# Nanobody substitutions against a Bacillota nucleotidyltransferase domain protein

The target is a polymerase beta nucleotidyltransferase domain-containing protein from Bacillota.

Target sequence: MIQQKHIIKCNLSDAIIRDMEAIAKRYPIRKIVLFGSRARGDNRINSDIDIAIYTFSDFDCNNEGGFVSEIEDINTLLKFDIVFMNDVNDSKLISNINRDGVVIYERL

Starting nanobody, numbered sequentially rather than by an antibody scheme: EVQLVESGGGVVQPGGSLRLSCAASGFSIRYSKLYWYRQAAGIERELIASITKSGKTAYVDSVKGRFTISRDNSENTMYLQMNSLRAEDTGLYYCASRYFTSGGGVFVEYEYWGQGTLVTVSS

Every structure and change in binding described here is predicted, not measured.

## CDR2 and the target's helix and loop

Round 1 tries K53E/F107A, and with this pair, binding is predicted to be poorer. In the starting binder, K53 hydrogen bonds to target S69 and, through its backbone, to target D73, while F107 rests against target V68. The variant has no reliable pose. Glutamate may be repelled by this acidic helix, and alanine would cover less hydrophobic surface, but the effects cannot be separated.

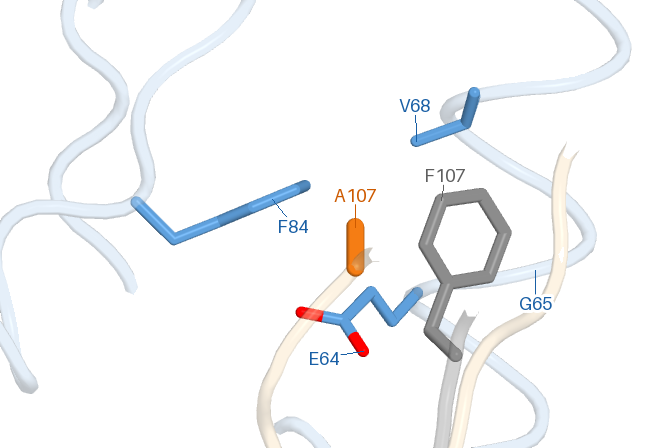
F107A near target E64, G65, V68 and F84, with the old side chain gray, the new one orange and target residues blue. Throughout, dashed lines are the polar contacts of just the one model drawn; a bond that most other predictions lack is treated as absent in the text.

Round 2 tests S54Y/A58L, which ranks far below the starting design for predicted binding. Binder S54 holds target D73 with both side-chain and backbone hydrogen bonds, and A58 lies against target L77. The variant cannot be placed with confidence, perhaps because one or both larger side chains need more room than these sites offer.

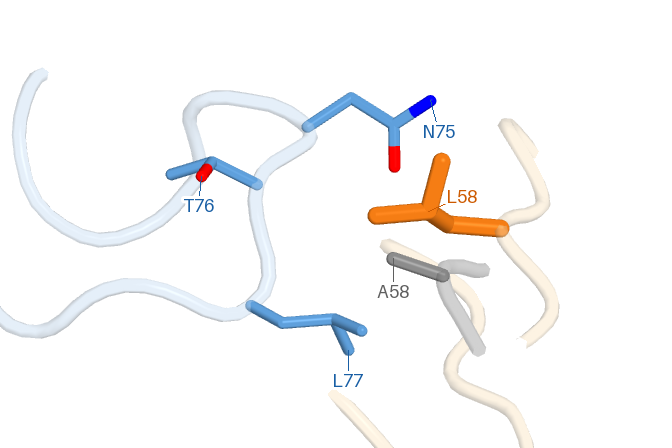
A58L beside target N75, T76 and L77.

Round 3 makes S50T/T57S, a CDR2 pair predicted to favor binding. Binder S50 only grazes target T76 and L77, whereas T50, with its extra methyl group, packs against L77. Position 57 keeps its backbone hydrogen bond to target N75.

Elsewhere, binder K33 gains hydrogen bonds to the backbone of target E72 and I74, and T52 settles against target N75, although T52 and S54 lose their hydrogen bonds to target D73. The trade seems worthwhile, but neither substitution can take sole credit. Both carry forward into the best design so far.

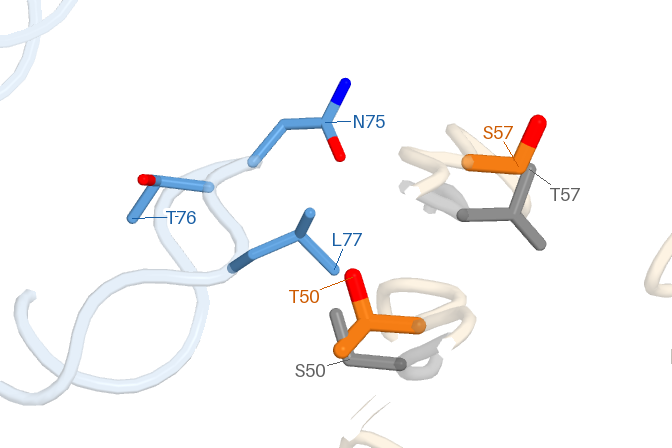
S50T/T57S alongside target N75, T76 and L77.

## CDR3 against the target helix

Round 4 introduces R98Y/F100Y, and if both are made, binding is expected to be much poorer. Binder R98 forms a salt bridge with target E72, and F100 lies across target V68, S69 and E72. Tyrosine removes the charge at 98 and adds a hydroxyl at 100. No dependable pose emerges, suggesting that this version of the binder does not accommodate the pair.

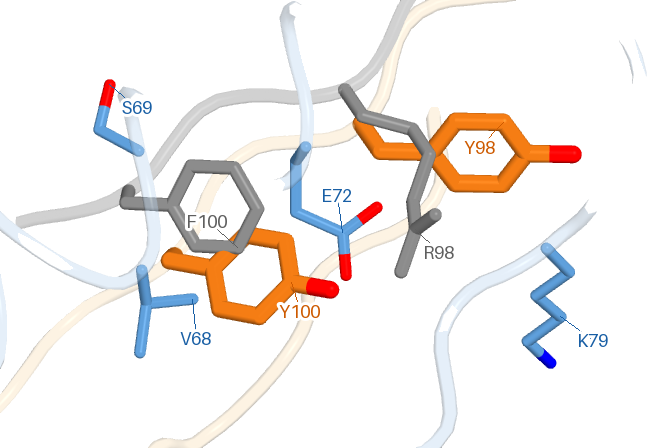
R98Y/F100Y laid onto the earlier pose, with target V68, S69, E72 and K79.

Round 5 tests Y59T/R98G/F107M, which ranks lower for predicted binding than the best design so far. The pose shifts, and G98 offers no steady contact in place of the salt bridge to target E72. M107 still meets target E64 and V68 but not G65, and position 59 only brushes target L77 either way. The lost charge pair is a plausible cause, though it is not isolated.

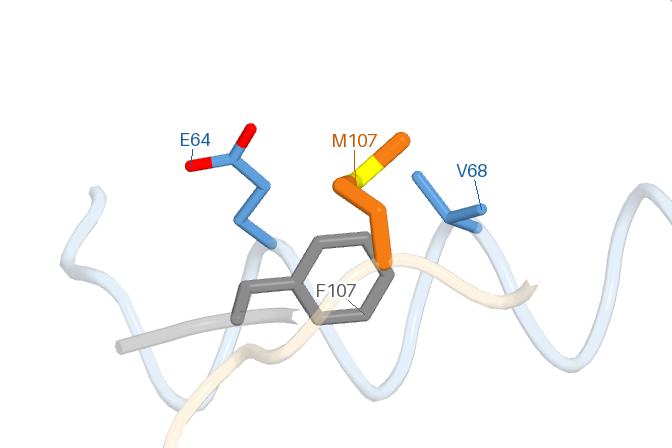
F107M near target E64 and V68, with the old binder laid onto the new pose.

Round 6 puts R98H/F107L into CDR3, where the pair is predicted to disfavor binding. H98 leans on target K79 instead of pairing with target E72. L107 keeps target V68 and trades E64 and G65 for I82, while binder F100 loses touch with target S69. The new packing apparently does not repay those losses.

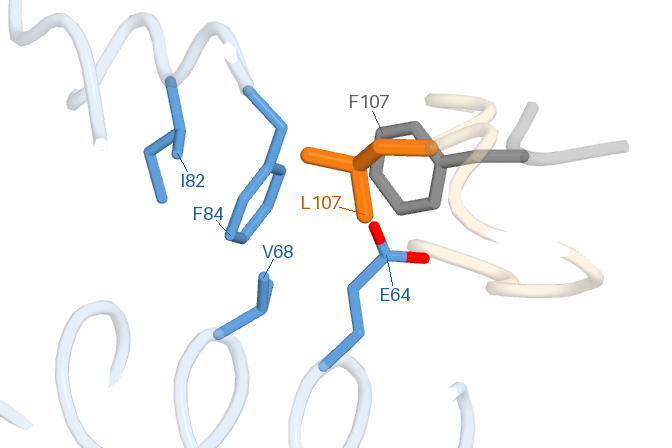
F107L among target E64, V68, I82 and F84, with the old binder laid onto the new pose.

## CDR2 and the middle of CDR3

Round 7 tries K53L/A58Y, and with these, binding is expected to be far poorer. Binder K53 lies against target D73 and hydrogen bonds to it through the backbone, while A58 touches target L77. The variant has no trustworthy pose. As in round 2, a bulky residue at 58 may crowd the target loop, though losing a positive charge beside the aspartate could also matter.

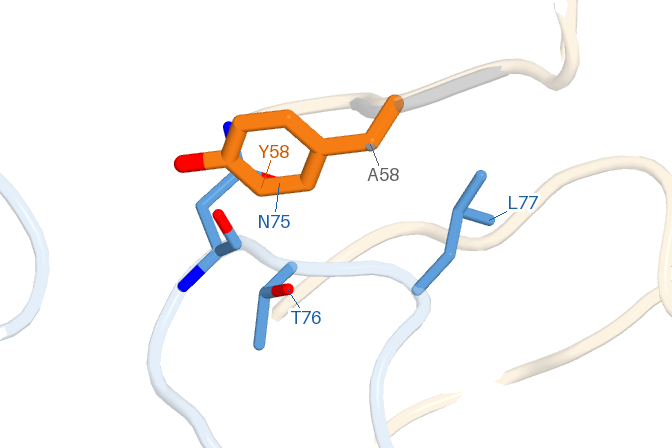
A58Y laid onto the earlier pose, beside target N75, T76 and L77.

Round 8 tests T50V/T52M, which falls far below the best design so far in predicted binding. Binder T50 contacts target L77, and T52 fits against target D73 and N75. Valine keeps threonine's shape without its hydroxyl, and methionine puts a long nonpolar chain beside polar residues. Either could hurt, but the modelled complex is too uncertain to say which.

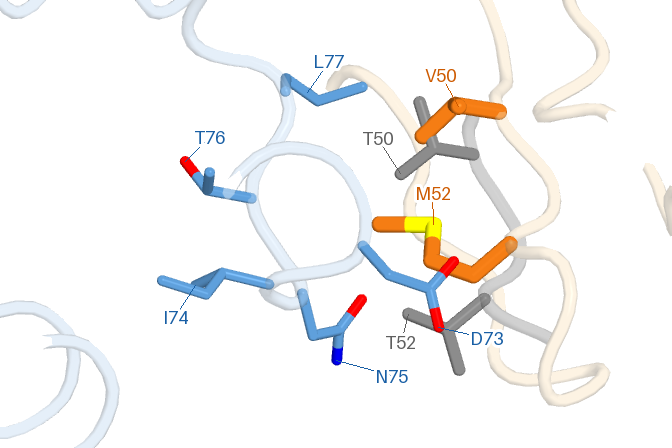
T50V/T52M along the target stretch from D73 to L77.

Round 9 combines S57T/S102F/G105Y, predicted to strongly disfavor binding. Binder S57 bonds to target N75 through its backbone, as threonine does in the starting design. S102 skims target C61 and N62, and G105 just reaches target C61. No reliable pose results, and the old contacts explain little; the aromatic rings might disturb the shape of CDR3.

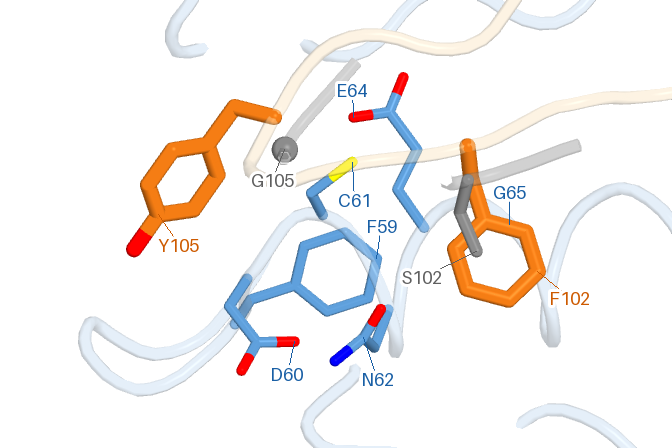
S102F/G105Y laid onto the earlier pose, near target F59, D60, C61, N62 and E64.

Round 10 makes K53N/S102R/G105R, and with all three, binding is expected to be much poorer. This replaces the lysine at target D73 and the same two small residues near target C61. Arginine might seem suited to an acidic neighborhood, yet the variant finds no convincing placement. Size or loop flexibility may matter more than charge here.

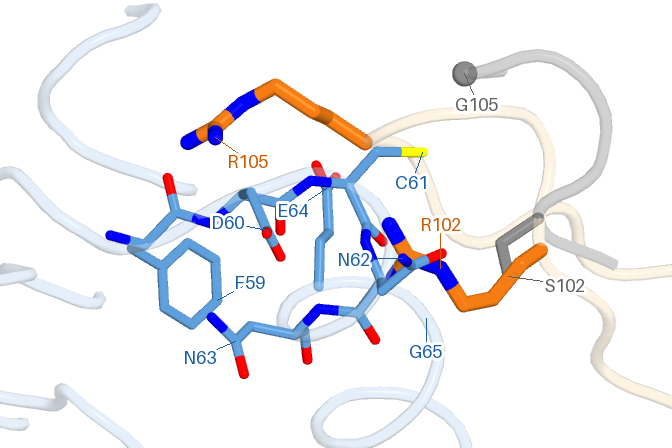
S102R/G105R laid onto the earlier pose, near target D60, C61, N62 and E64.

Round 11 tests S57L/F100S/F107Y, which ranks far lower for predicted binding than the best design so far. Binder F100 and F107 together cover the target helix from E64 to E72, while S57 bonds to target N75. The new contacts are uncertain. Serine cannot supply a ring's packing surface at 100, although the other substitutions may contribute too.

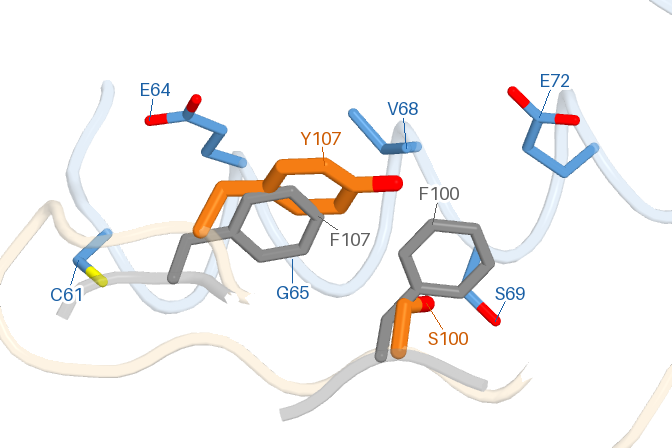
F100S/F107Y laid onto the earlier pose, with target E64, G65, V68, S69 and E72.

Round 12 introduces T52A/Y59A/S102F, a set computed to weigh heavily against binding. Binder T52 sits on target D73 and N75, whereas Y59 and S102 make only glancing contacts. Without a dependable pose, reduced packing at 52 and added bulk at 102 are both candidates, as is losing the ring at 59.

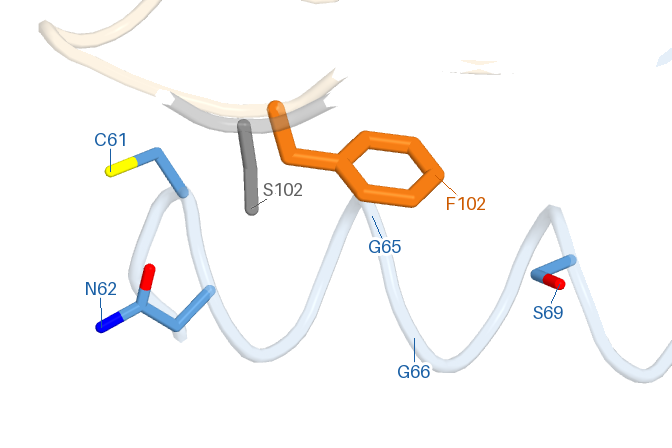
S102F near target C61, N62, G65, G66 and S69.

## CDR1 and its neighbors along the target loop

Round 13 tries K33N/K53Q, and if both are made, binding is predicted to be far poorer. Binder K33 hydrogen bonds to the backbone of target E72, I74 and T76, and both lysines rest against target D73. The variant cannot be placed reliably. Both replacements are neutral, and asparagine probably lacks the reach for those backbone oxygens.

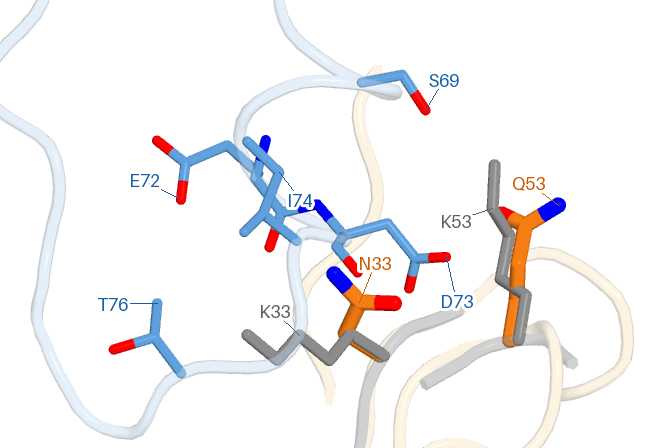
K33N/K53Q laid onto the earlier pose, with target S69, E72, D73, I74 and T76.

Round 14 tests T50F/K53Q/Y59F, which trails the best design so far by a wide margin in predicted binding. Binder T50 already touches target L77, so a phenyl ring there may not fit. K53Q also removes the charge beside target D73, while Y59 has only a faint contact with target L77 to lose. There is no firm pose to check this against.

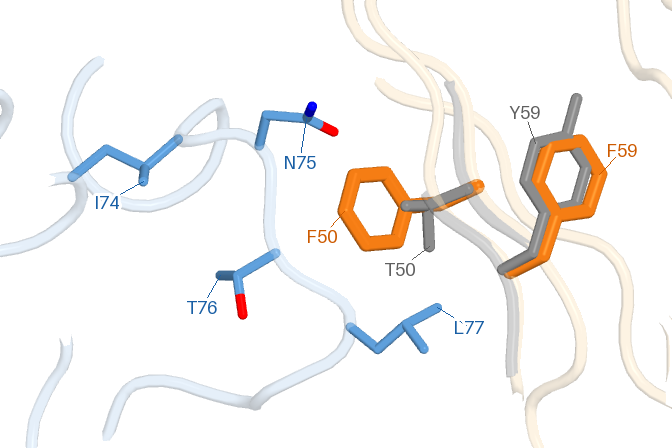
T50F/Y59F laid onto the earlier pose, beside target I74, N75, T76 and L77.

Round 15 makes Y35H/T50Y, predicted to strongly disfavor binding. Binder Y35 hardly reaches target E72, and T50 lies against target L77. Again the placement is uncertain. A second ring at 50 fits the idea of crowding, though histidine at 35 may have its own cost.

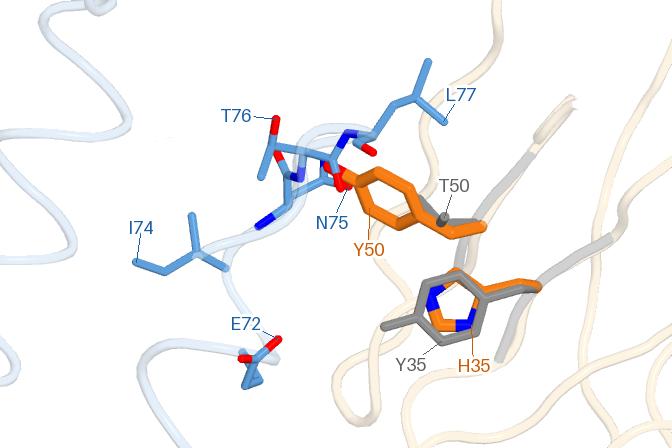
Y35H/T50Y laid onto the earlier pose, with target E72 and I74 through L77.

Round 16 combines T50H/S57G/Y59R, and with these, binding is expected to be much poorer. The original residues all face the target loop, T50 and more lightly Y59 at L77, and S57 at N75. No credible pose appears. Histidine is another ring at 50, and glycine may loosen the backbone that bonds to target N75.

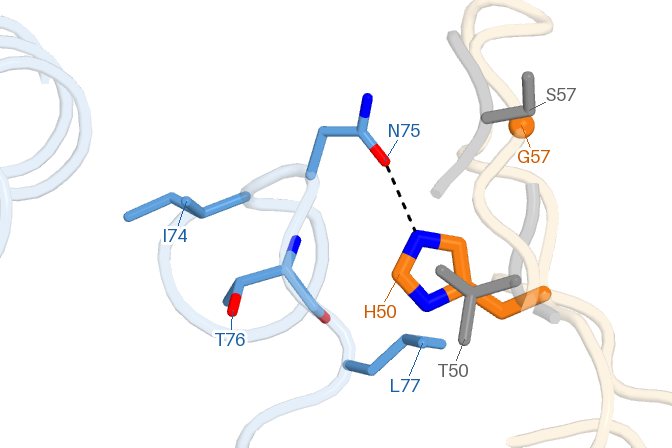
T50H/S57G beside target I74, N75, T76 and L77.

## The three CDRs across helix, loop and strand

Round 17 tests T50S/R98Y/F100Y, which ranks far higher for predicted binding than the best design so far. The pose shifts, and binder S50 now hydrogen bonds to the backbone of target T76 and L77 while still touching L77. Y98 gives up the salt bridge to target E72 and lies against target K79. Y100 keeps the packing on target V68 and E72, though not S69, and adds hydrogen bonds to E72 and the backbone of target F80.

Binder K33 trades its backbone partners at target E72 and I74 for L78, and T52 leaves target N75. Binder Y35 meets target K79, and framework E44 forms a salt bridge with target R44.

This variant differs from that of round 4 only at position 50, so the tyrosine pair's predicted benefit depends on having serine rather than threonine there. Possibly the threonine methyl blocks the shifted pose that these tyrosines need. All three substitutions carry forward.

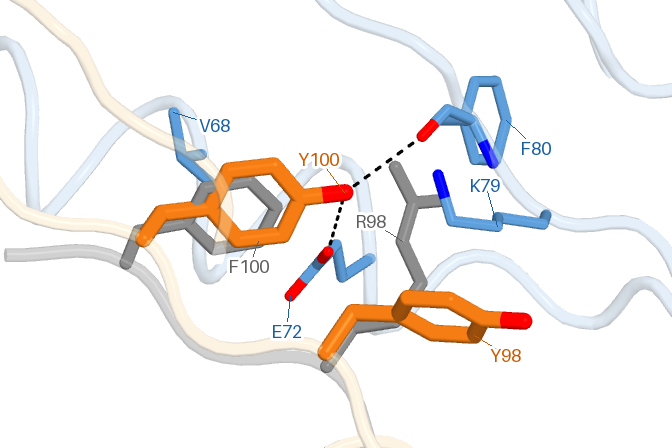
R98Y/F100Y with target V68, E72, K79 and F80, the old binder laid onto the new pose.

Round 18 introduces K33N/Y100I, a pair predicted to work strongly against binding. Binder K33 now bonds to the backbone of target T76 and L78, and Y100 links target E72 and F80. The variant has no reliable pose. Isoleucine cannot make the tyrosine's side-chain hydrogen bonds, and asparagine at 33 may again be too short.

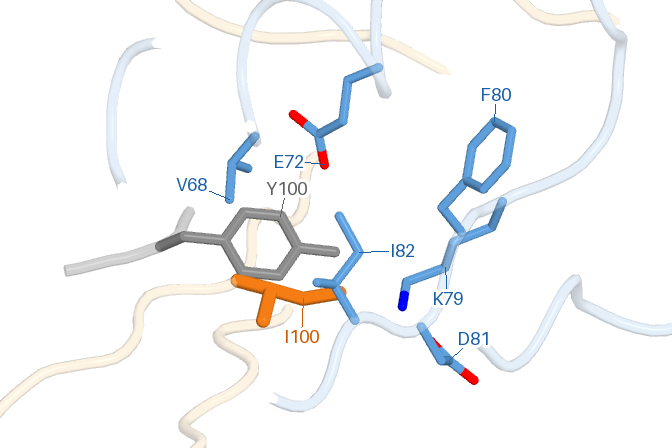
Y100I laid onto the earlier pose, near target V68, E72, K79, F80 and I82.

Round 19 makes T52A/K56N/S102W, and with this set, binding is expected to be far poorer. Binder A52 still touches target D73 but loses the hydrogen bond. K56 has a salt bridge to target D73, a hydrogen bond to its backbone and packing against target N75, whereas N56 merely brushes N75. W102 contacts target C61 and E64 but loses serine's hydrogen bond to E64. Binder K53 gains a salt bridge to target D73, apparently too little to offset the lost polar contacts.

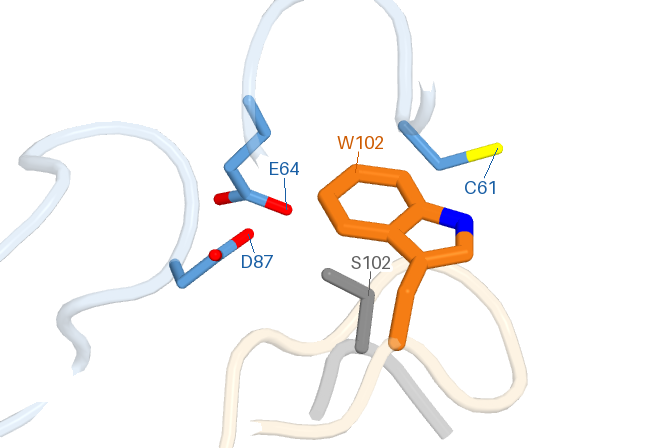
S102W near target C61, E64 and D87.

## What the target wants from a binder

The overall best design comes from round 17 and ranks far above the start for predicted binding. Because position 50 returns to serine, its net substitutions are T57S/R98Y/F100Y.

Final sequence: EVQLVESGGGVVQPGGSLRLSCAASGFSIRYSKLYWYRQAAGIERELIASITKSGKSAYVDSVKGRFTISRDNSENTMYLQMNSLRAEDTGLYYCASYYYTSGGGVFVEYEYWGQGTLVTVSS

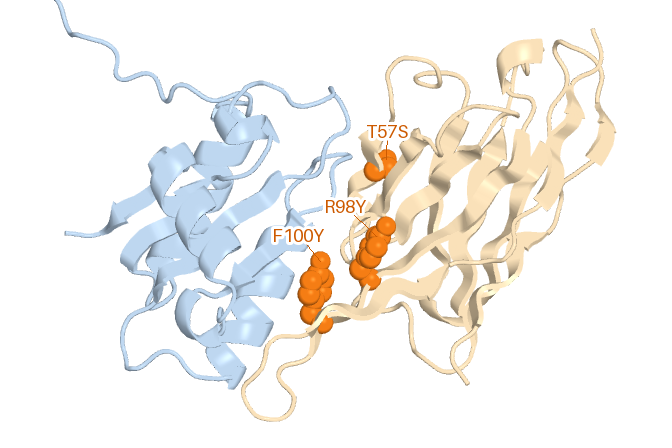
The whole final complex, with the target pale blue, the binder pale orange and the side chains changed by T57S/R98Y/F100Y as orange spheres.

Along the target loop from T76 to L78, the predictions favor hydrogen bonds to the backbone, supplied by a long lysine at binder 33 and a small serine at 50, with binder L47 and a compact A58 against target L77. Around target D73, they favor hydroxyls and positive charges, here binder T52, S54, K53 and K56.

In CDR3, they favor tyrosines at 98 and 100 together with S50. Y100 connects the target helix to its strand, while Y98 joins binder Y35 and E109 around target K79. Binder F107 supplies a nonpolar ring against target E64, V68 and F84, and a small polar S102 suits target E64.

The predictions argue against rings at 50, bulk at 58, 102 or 105, and removing the lysines or hydroxyls that face the target's D73 and loop, although all of these are tested only in combination. They also favor judging substitutions in context, since a single methyl group at 50 reverses the outcome for the tyrosine pair.